User: How can a nanobody grip a mostly helical surface where small alanines and oily leucines lie among charged lysines and glutamates? The site belongs to a bacterial ABM domain-containing protein.

The target sequence is: MITVLASITVKDGSMEEFLRIFKENVSAVLAEEGCIEYYPAIDTRTDLPPQIYQENTVTIIEKWQSLAALKAHLATAHMLAYKEATASMLETLSLKILENA

The starting nanobody is: QVQLQESGGGLVQPGGSLRLSCAASGFTISNAVLYWVRQAPEKGLEWVSTIFYDGISIYYKDSVKGRFTVSRDNAKNTLYLQMNSLKPEDAAQYYCAAETTQNLPYSLYRGQGTQVTVSS

Here is the predicted structure of the unmutated complex.
């Protein structure tokens, strides 16, 4: 089981359009073999001292049955289309690929 | 700047072979996920193949498995697609795409592509 945290910071003013495009793709991703979880999240302000709050940032919460399933996911036509549609909106992208400790 | 230039297309008979090349400049393909996609007239883009930067994780559209082979030559900064046993349905404009990973936005694409025509 693989957990993925994708941290995506978008350009100012692009968040609504980015999320619209992202959400249109979610049902196709959830239908992929080996997809367990896949959804976008945004930061919420709290008073908890350790919190880091990042503007214009979407965290994608993912779980995949295997690394092979994750790689097959990244090879799909709908992911390539999503990447093409959103590329101009991105400032940064980082990926943490994790397994149970 | 990132540039990708496809070449090697042409006209072949059904059952023939072609080898496509995609020369990259402005980045090193050794750190990239590389794709082949194609577009037939009046159709959307169709994914064909993906090769990850480990050179081992390779994926193909089901209809081309066993006929097409993707490879990379990091020293020449070039992606290849060997297409054997070509069928009329393989006729399309072929494009390569590259995604540089890590913290950078996607760099997806693609010059003008290279045309593959399969005729009897």
């Amino acid at each position: 089981m693989i957990t993925v945290l994708a941290s995506i910071t978008v350009k100012d003013g692009s968040m609504e359009e980015f999320l619209r495009i992202f959400k249109e793709n979610v049902s196709a991703v959830l239908a992929e073999e080996g997809c367990i979880e896949y959804y976008p999240a945004i930061d919420t302000r709290t008073d908890l001292p350790p919190q880091i709050y990042q503007e214009n940032t979407v965290t994608i919460i993912e779980k995949w049955q295997s690394l092979a399933a994750l790689k097959a996911h990244l090879a799909t036509a709908h992911m390539l289309a999503y990447k093409e549609a959103t590329a101009s909106m991105l400032e940064t992208l980082s990926l943490k690929i994790l397994e149970n400790a | 700047q990132v540039q990708l230039q496809e070449s090697g297309g042409g006209l072949v008979q059904p059952g023939g072979s072609l080898r496509l090349s995609c020369a990259a400049s402005g980045f090193t393909i050794s750190n990239a996920v590389l794709y082949w996609v194609r577009q037939a007239p009046e159709k959307g883009l169709e994914w064909v193949s993906t090769i990850f930067y480990d050179g081992i994780s390779i994926y193909y559209k089901d209809s081309v498995k066993g006929r097409f082979t993707v490879s990379r030559d990091n020293a020449k900064n070039t992606l290849y697609l060997q297409m054997n046993s070509l069928k009329p349905e393989d006729a399309a404009q072929y494009y390569c795409a590259a995604e540089t990973t890590q913290n950078l936005p996607y760099s997806l694409y693609r010059g003008q592509g290279t045309q593959v025509t399969v005729s009897s």

Reply: It has to cover nonpolar surface while leaving the charges either water or a partner. Every structure and outcome here is computed, so the rankings reflect predicted interfaces rather than measured affinities. Numbering runs sequentially along each chain, not by an antibody scheme. Each candidate is compared with the current lead, initially the starting nanobody.

User: What does V33M/L104G do?

Reply: Neither V33 in the binder's CDR1 nor L104 in its CDR3 touches the target consistently. Computed binding goes up sharply, and this candidate becomes the current lead. M33 rests against target L74, while G104 makes no steady contact. Binder T50 also gains a hydrogen bond to the backbone of target A75, and binder Y106 reaches target A87. The longer methionine may fill a gap, but the two mutations cannot be credited separately.

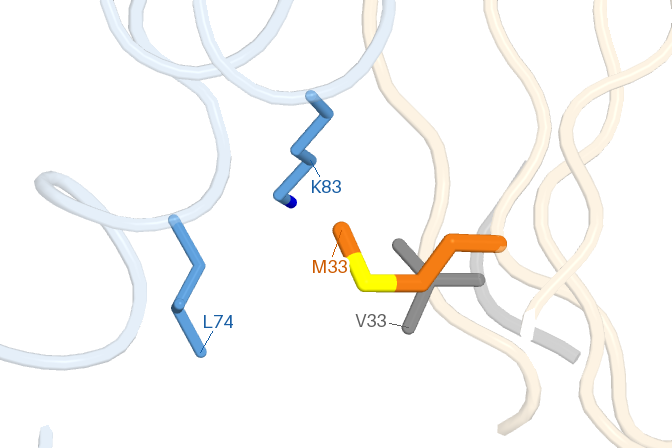
V33M is shown near target L74 and K83, with the old side chain gray, the new one orange and target residues blue. Only one of the repeated predictions is pictured each time, with dashes for its possible hydrogen bonds; the text follows the consensus of the predictions, so the two can differ.

User: How about F52V?

Reply: F52, in CDR2, lies against target K71 and L74. With valine, computed binding goes down a long way. V52 only grazes K71, and the binder loses both the S57 hydrogen bond to K71 and the Y106 contact with target K83. Valine is probably too short to replace the ring.

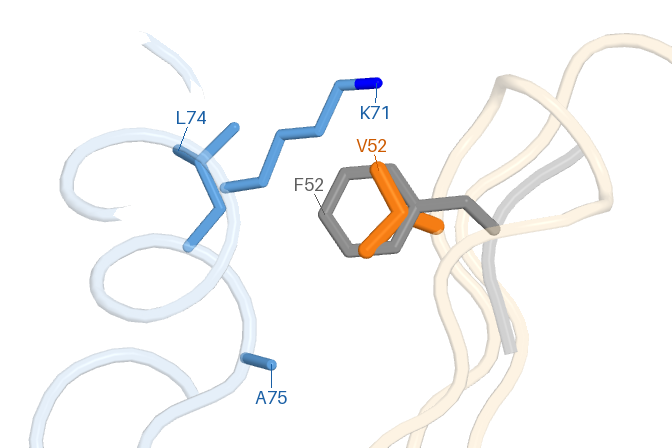
F52V is shown with target K71, L74 and A75.

User: And L108I?

Reply: This CDR3 leucine nestles against target L80, K83 and E84. Computed binding goes down steeply, and the candidate has no reliable predicted placement. Isoleucine is equally large but branches nearer the backbone, so shape may matter here as well as oiliness.

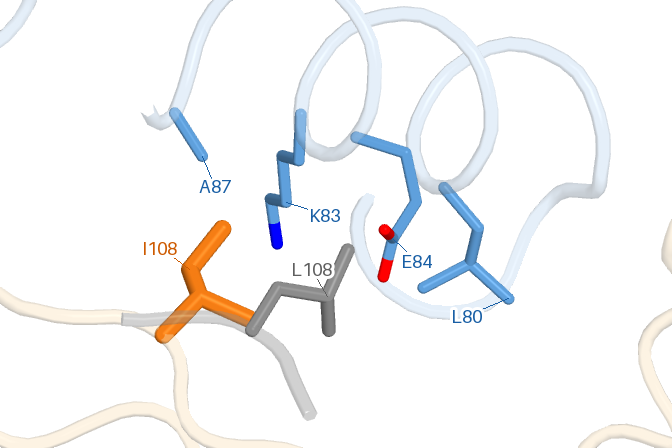
L108I is shown with target L80, K83, E84 and A87.

User: What happens with Y106F?

Reply: Y106, also in CDR3, contacts target K83, A87 and L90. Computed binding goes up, and F106 joins the current lead. It touches the same residues, so the contacts alone do not explain the gain. Possibly this largely nonpolar patch prefers a side chain with no hydroxyl to pull out of water.

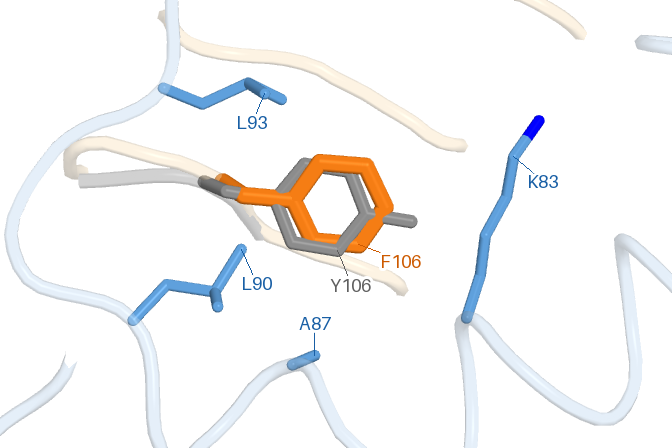
Y106F is shown with target K83, A87, L90 and L93.

User: What about S57N?

Reply: S57 in CDR2 forms a hydrogen bond with target K71. With asparagine, computed binding goes up, and the mutation is kept. Yet N57 hardly reaches K71. Binder D54 also loses its salt bridge to that lysine, binder Y59 its packing there, and binder F52 its contact with target L74. These losses leave the improvement unexplained.

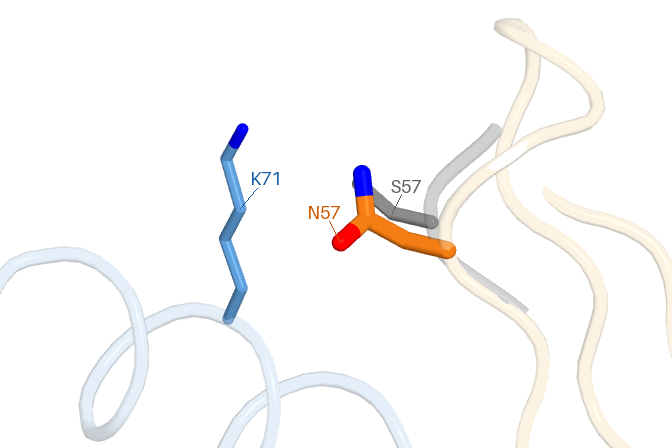
S57N is shown beside target K71.

User: How does T50E/F52Y fare?

Reply: In CDR2, T50 touches target A75 and hydrogen-bonds to its backbone, while F52 leans on target K71. Computed binding goes down heavily, with no dependable model of the complex. Glutamate may force a charge into a tight spot, though the new tyrosine hydroxyl could also contribute.

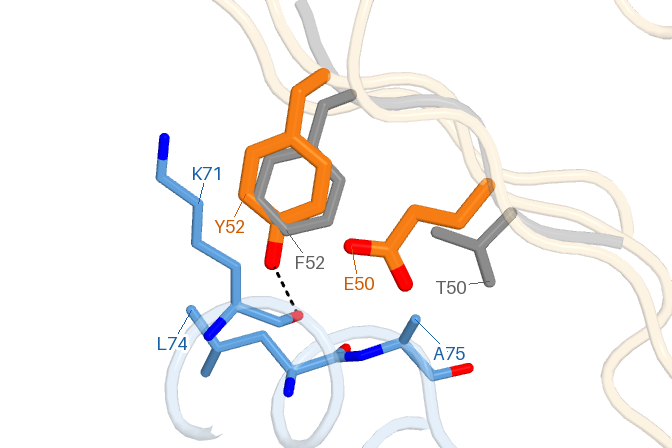
T50E and F52Y are shown with target K71, L74 and A75.

User: And T50N alone?

Reply: This replaces the same threonine at target A75 and leaves binder F52 intact. Again computed binding goes down sharply, and the binder's position is uncertain. Asparagine can form hydrogen bonds too, which suggests that threonine's compact shape and precise hydroxyl placement are what suit this spot.

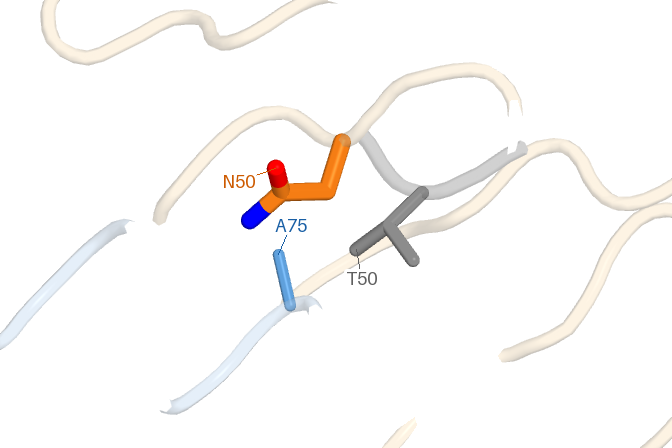
T50N is shown beside target A75.

User: What comes of F52D/E99Y?

Reply: F52 contacts target K71, and E99 in CDR3 lies along target K83, forming a salt bridge. Computed binding goes down by a wide margin, and no trustworthy pose emerges. The candidate gives up both ring packing and a charge pair, and either loss could be responsible.

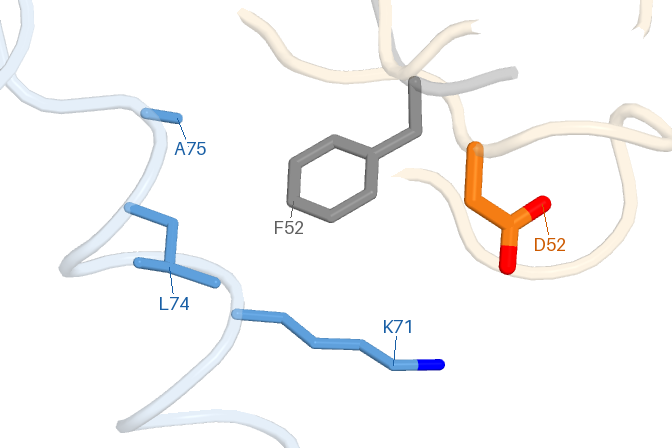
F52D is shown with target K71, L74 and A75.

User: What does Y35V do?

Reply: Y35 in CDR1 covers target L80 and hydrogen-bonds to target K83. With valine there, computed binding goes far down, leaving no clear arrangement to inspect. Valine remains nonpolar, but it has no hydroxyl and presumably lacks the reach to do tyrosine's job.

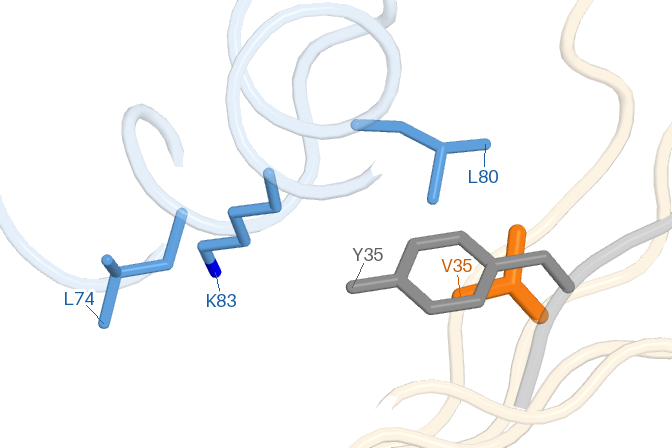
Y35V is shown with target L74, L80 and K83.

User: And Y35E?

Reply: The same tyrosine contacts, with target L80 and K83, are at stake. Computed binding goes down greatly here too, without a convincing pose. Glutamate could in principle pair with the lysine, but it is probably a poor cover for the leucine.

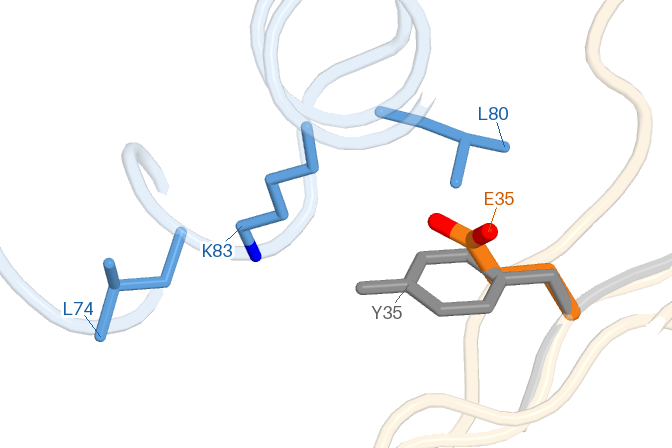
Y35E is laid onto the earlier design's pose, with target L74, L80 and K83.

User: What about Y35D/P105A?

Reply: Besides Y35 at target L80 and K83, this changes CDR3's P105, which sits on the target's strand at E91 and T92. Computed binding goes down markedly. D35 still touches L80 but makes no hydrogen bond to K83, and A105 only brushes E91. Binder G104 gains a backbone hydrogen bond with target L93, and binder W47 and Y59 gain packing on target A75 and K71, respectively. However, binder T50 loses its hydrogen bond and binder L108 leaves target L80. Losing the aromatic ring, proline's rigidity or both may outweigh the gains.

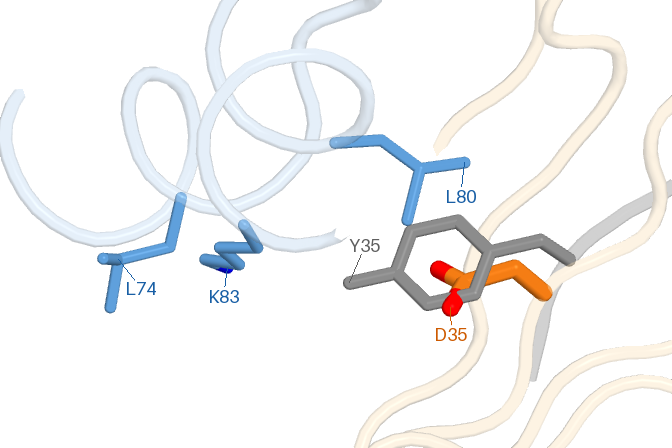
Y35D is shown with target L74, L80 and K83.

User: How does N57D turn out?

Reply: N57 makes only glancing contact with target K71. Computed binding goes down with aspartate, even though D57 packs against K71 and forms a salt bridge, and binder Y59 regains its contact there. The contacts do not account for this. One possibility is that pairing these charges fails to repay the cost of stripping their water.

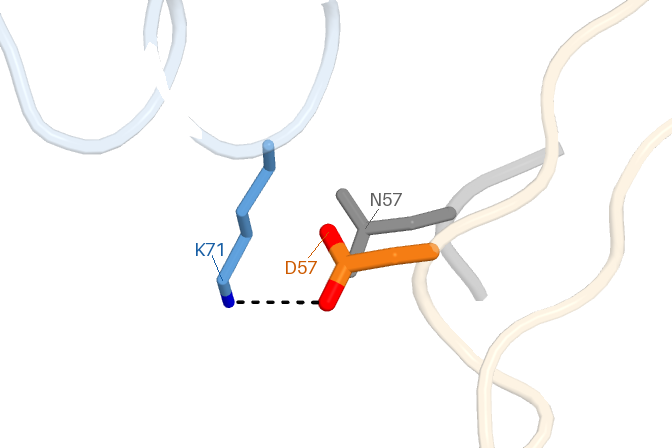
N57D is shown beside target K71.

User: And E99D?

Reply: E99 offers target K83 both packing and a salt bridge. Computed binding holds about level, so the current lead keeps E99. The shorter D99 retains the bridge without the packing. Binder F52 gains target A75, and binder P105 gains target L90 and L93, while binder L108 loses target L80 and framework R110 loses its salt bridge to target E84. At position 99, charge seems to matter more than length.

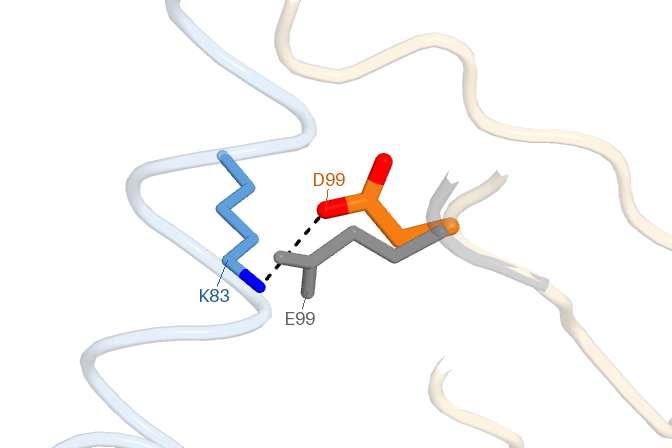
E99D is shown beside target K83.

User: What happens with Y59T?

Reply: Y59 in CDR2 lies over target A72 and A75. Computed binding goes down substantially, and the complex cannot be modelled with confidence. Alanines leave a shallow surface on a helix, which a broad ring probably covers much better than a small threonine.

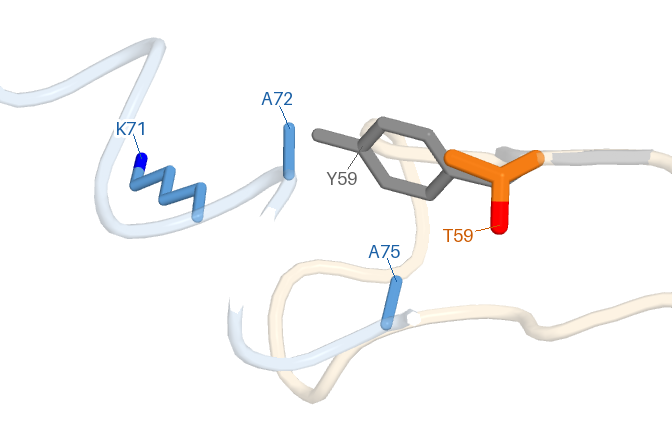
Y59T is laid onto the earlier design's pose, with target K71, A72 and A75.

User: How about F106I?

Reply: In the current lead, F106 touches target K83, A87, L90 and L93. Computed binding is essentially unchanged, and phenylalanine stays. I106 keeps L90 and L93, and binder P105 gains L90. On the binder, Y35 loses its hydrogen bond, R110 its salt bridge and L108 its contact with target L80. Position 106 appears to need nonpolar bulk more than a ring.

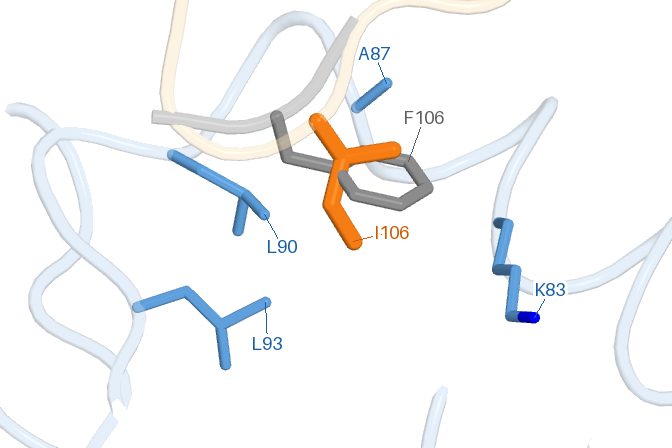
F106I is shown with target K83, A87, L90 and L93.

User: What does Y59L do?

Reply: It replaces the ring over target A72 and A75. Computed binding goes down drastically, with no settled pose. Since leucine is hydrophobic and fairly large, a flat aromatic face may be what this patch favors.

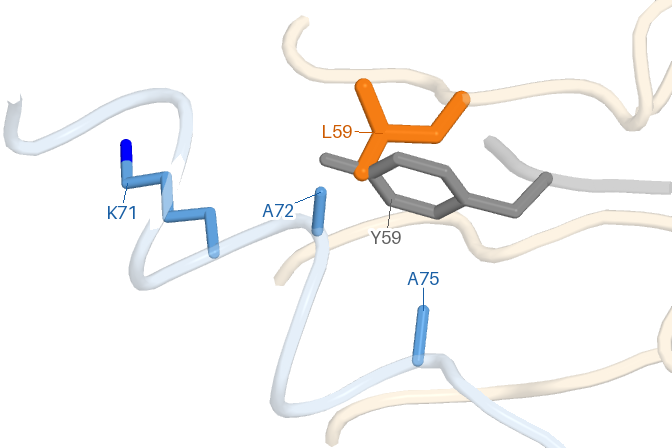
Y59L is shown with target K71, A72 and A75.

User: And M33V/Y59W?

Reply: M33 touches target L74, and Y59 covers target A72 and A75. Computed binding goes down, so neither mutation is kept. V33 has no lasting contact, whereas W59 holds both alanines and adds target K71. The drop is smaller than with threonine or leucine at 59, consistent with a preference for rings. It may reflect the lost methionine contact, but tryptophan's share is unknown.

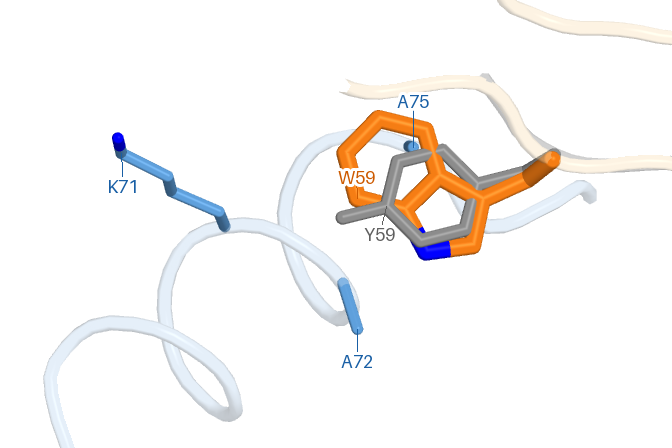
Y59W is shown with target K71, A72 and A75.

User: What about Y53G?

Reply: Y53 in CDR2 has no persistent contact with the target. With glycine, computed binding goes down. G53 makes none either, so contacts offer no explanation. Glycine might loosen the loop that presents the binder's neighboring F52.

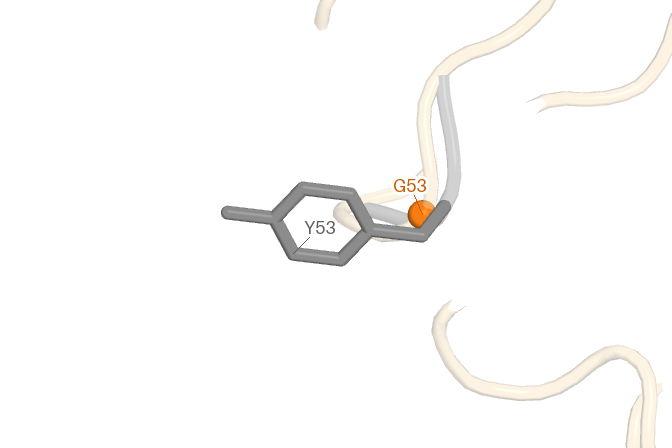
Y53G is shown with no target residue close enough to draw.

User: Which candidate ranks highest overall?

Reply: It is the one carrying V33M/S57N/L104G/Y106F. Relative to the start, computed binding goes up greatly, and the predicted interface is moderately confident.

Its sequence is: QVQLQESGGGLVQPGGSLRLSCAASGFTISNAMLYWVRQAPEKGLEWVSTIFYDGINIYYKDSVKGRFTVSRDNAKNTLYLQMNSLKPEDAAQYYCAAETTQNGPFSLYRGQGTQVTVSS

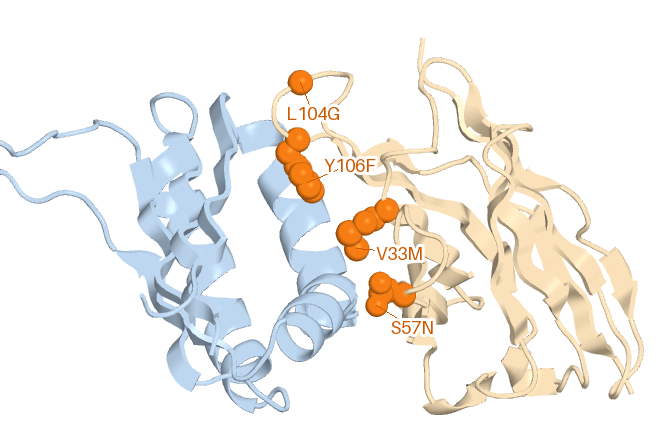
The whole final complex is shown with the target pale blue, the binder pale orange and side chains that differ from the start as orange spheres.

User: What does this target want from a binder?

Reply: The predictions favor aromatic rings against its helical surface: binder Y35 on target L80 with a hydrogen bond to K83, binder F52 on target K71, and binder Y59 over target A72 and A75. They also favor a compact threonine at 50 for the backbone of target A75, and leucine at 108 against target L80, K83 and E84.

Binder position 106 suits a nonpolar residue, phenylalanine or isoleucine, near target L90 and L93, and position 99 accepts either acidic residue opposite target K83. Binder M33, on target L74, is favored together with G104, and asparagine is preferred at 57 for unclear reasons. The binder's W47, P105 and R110 complete the modelled interface, though none is tested alone.

The predictions argue against replacing the rings at 35, 52 and 59 with smaller side chains, lengthening residue 50, moving the branch at 108 or putting glycine at 53. They also caution against adding a charge simply because a salt bridge is within reach, as with aspartate at 57.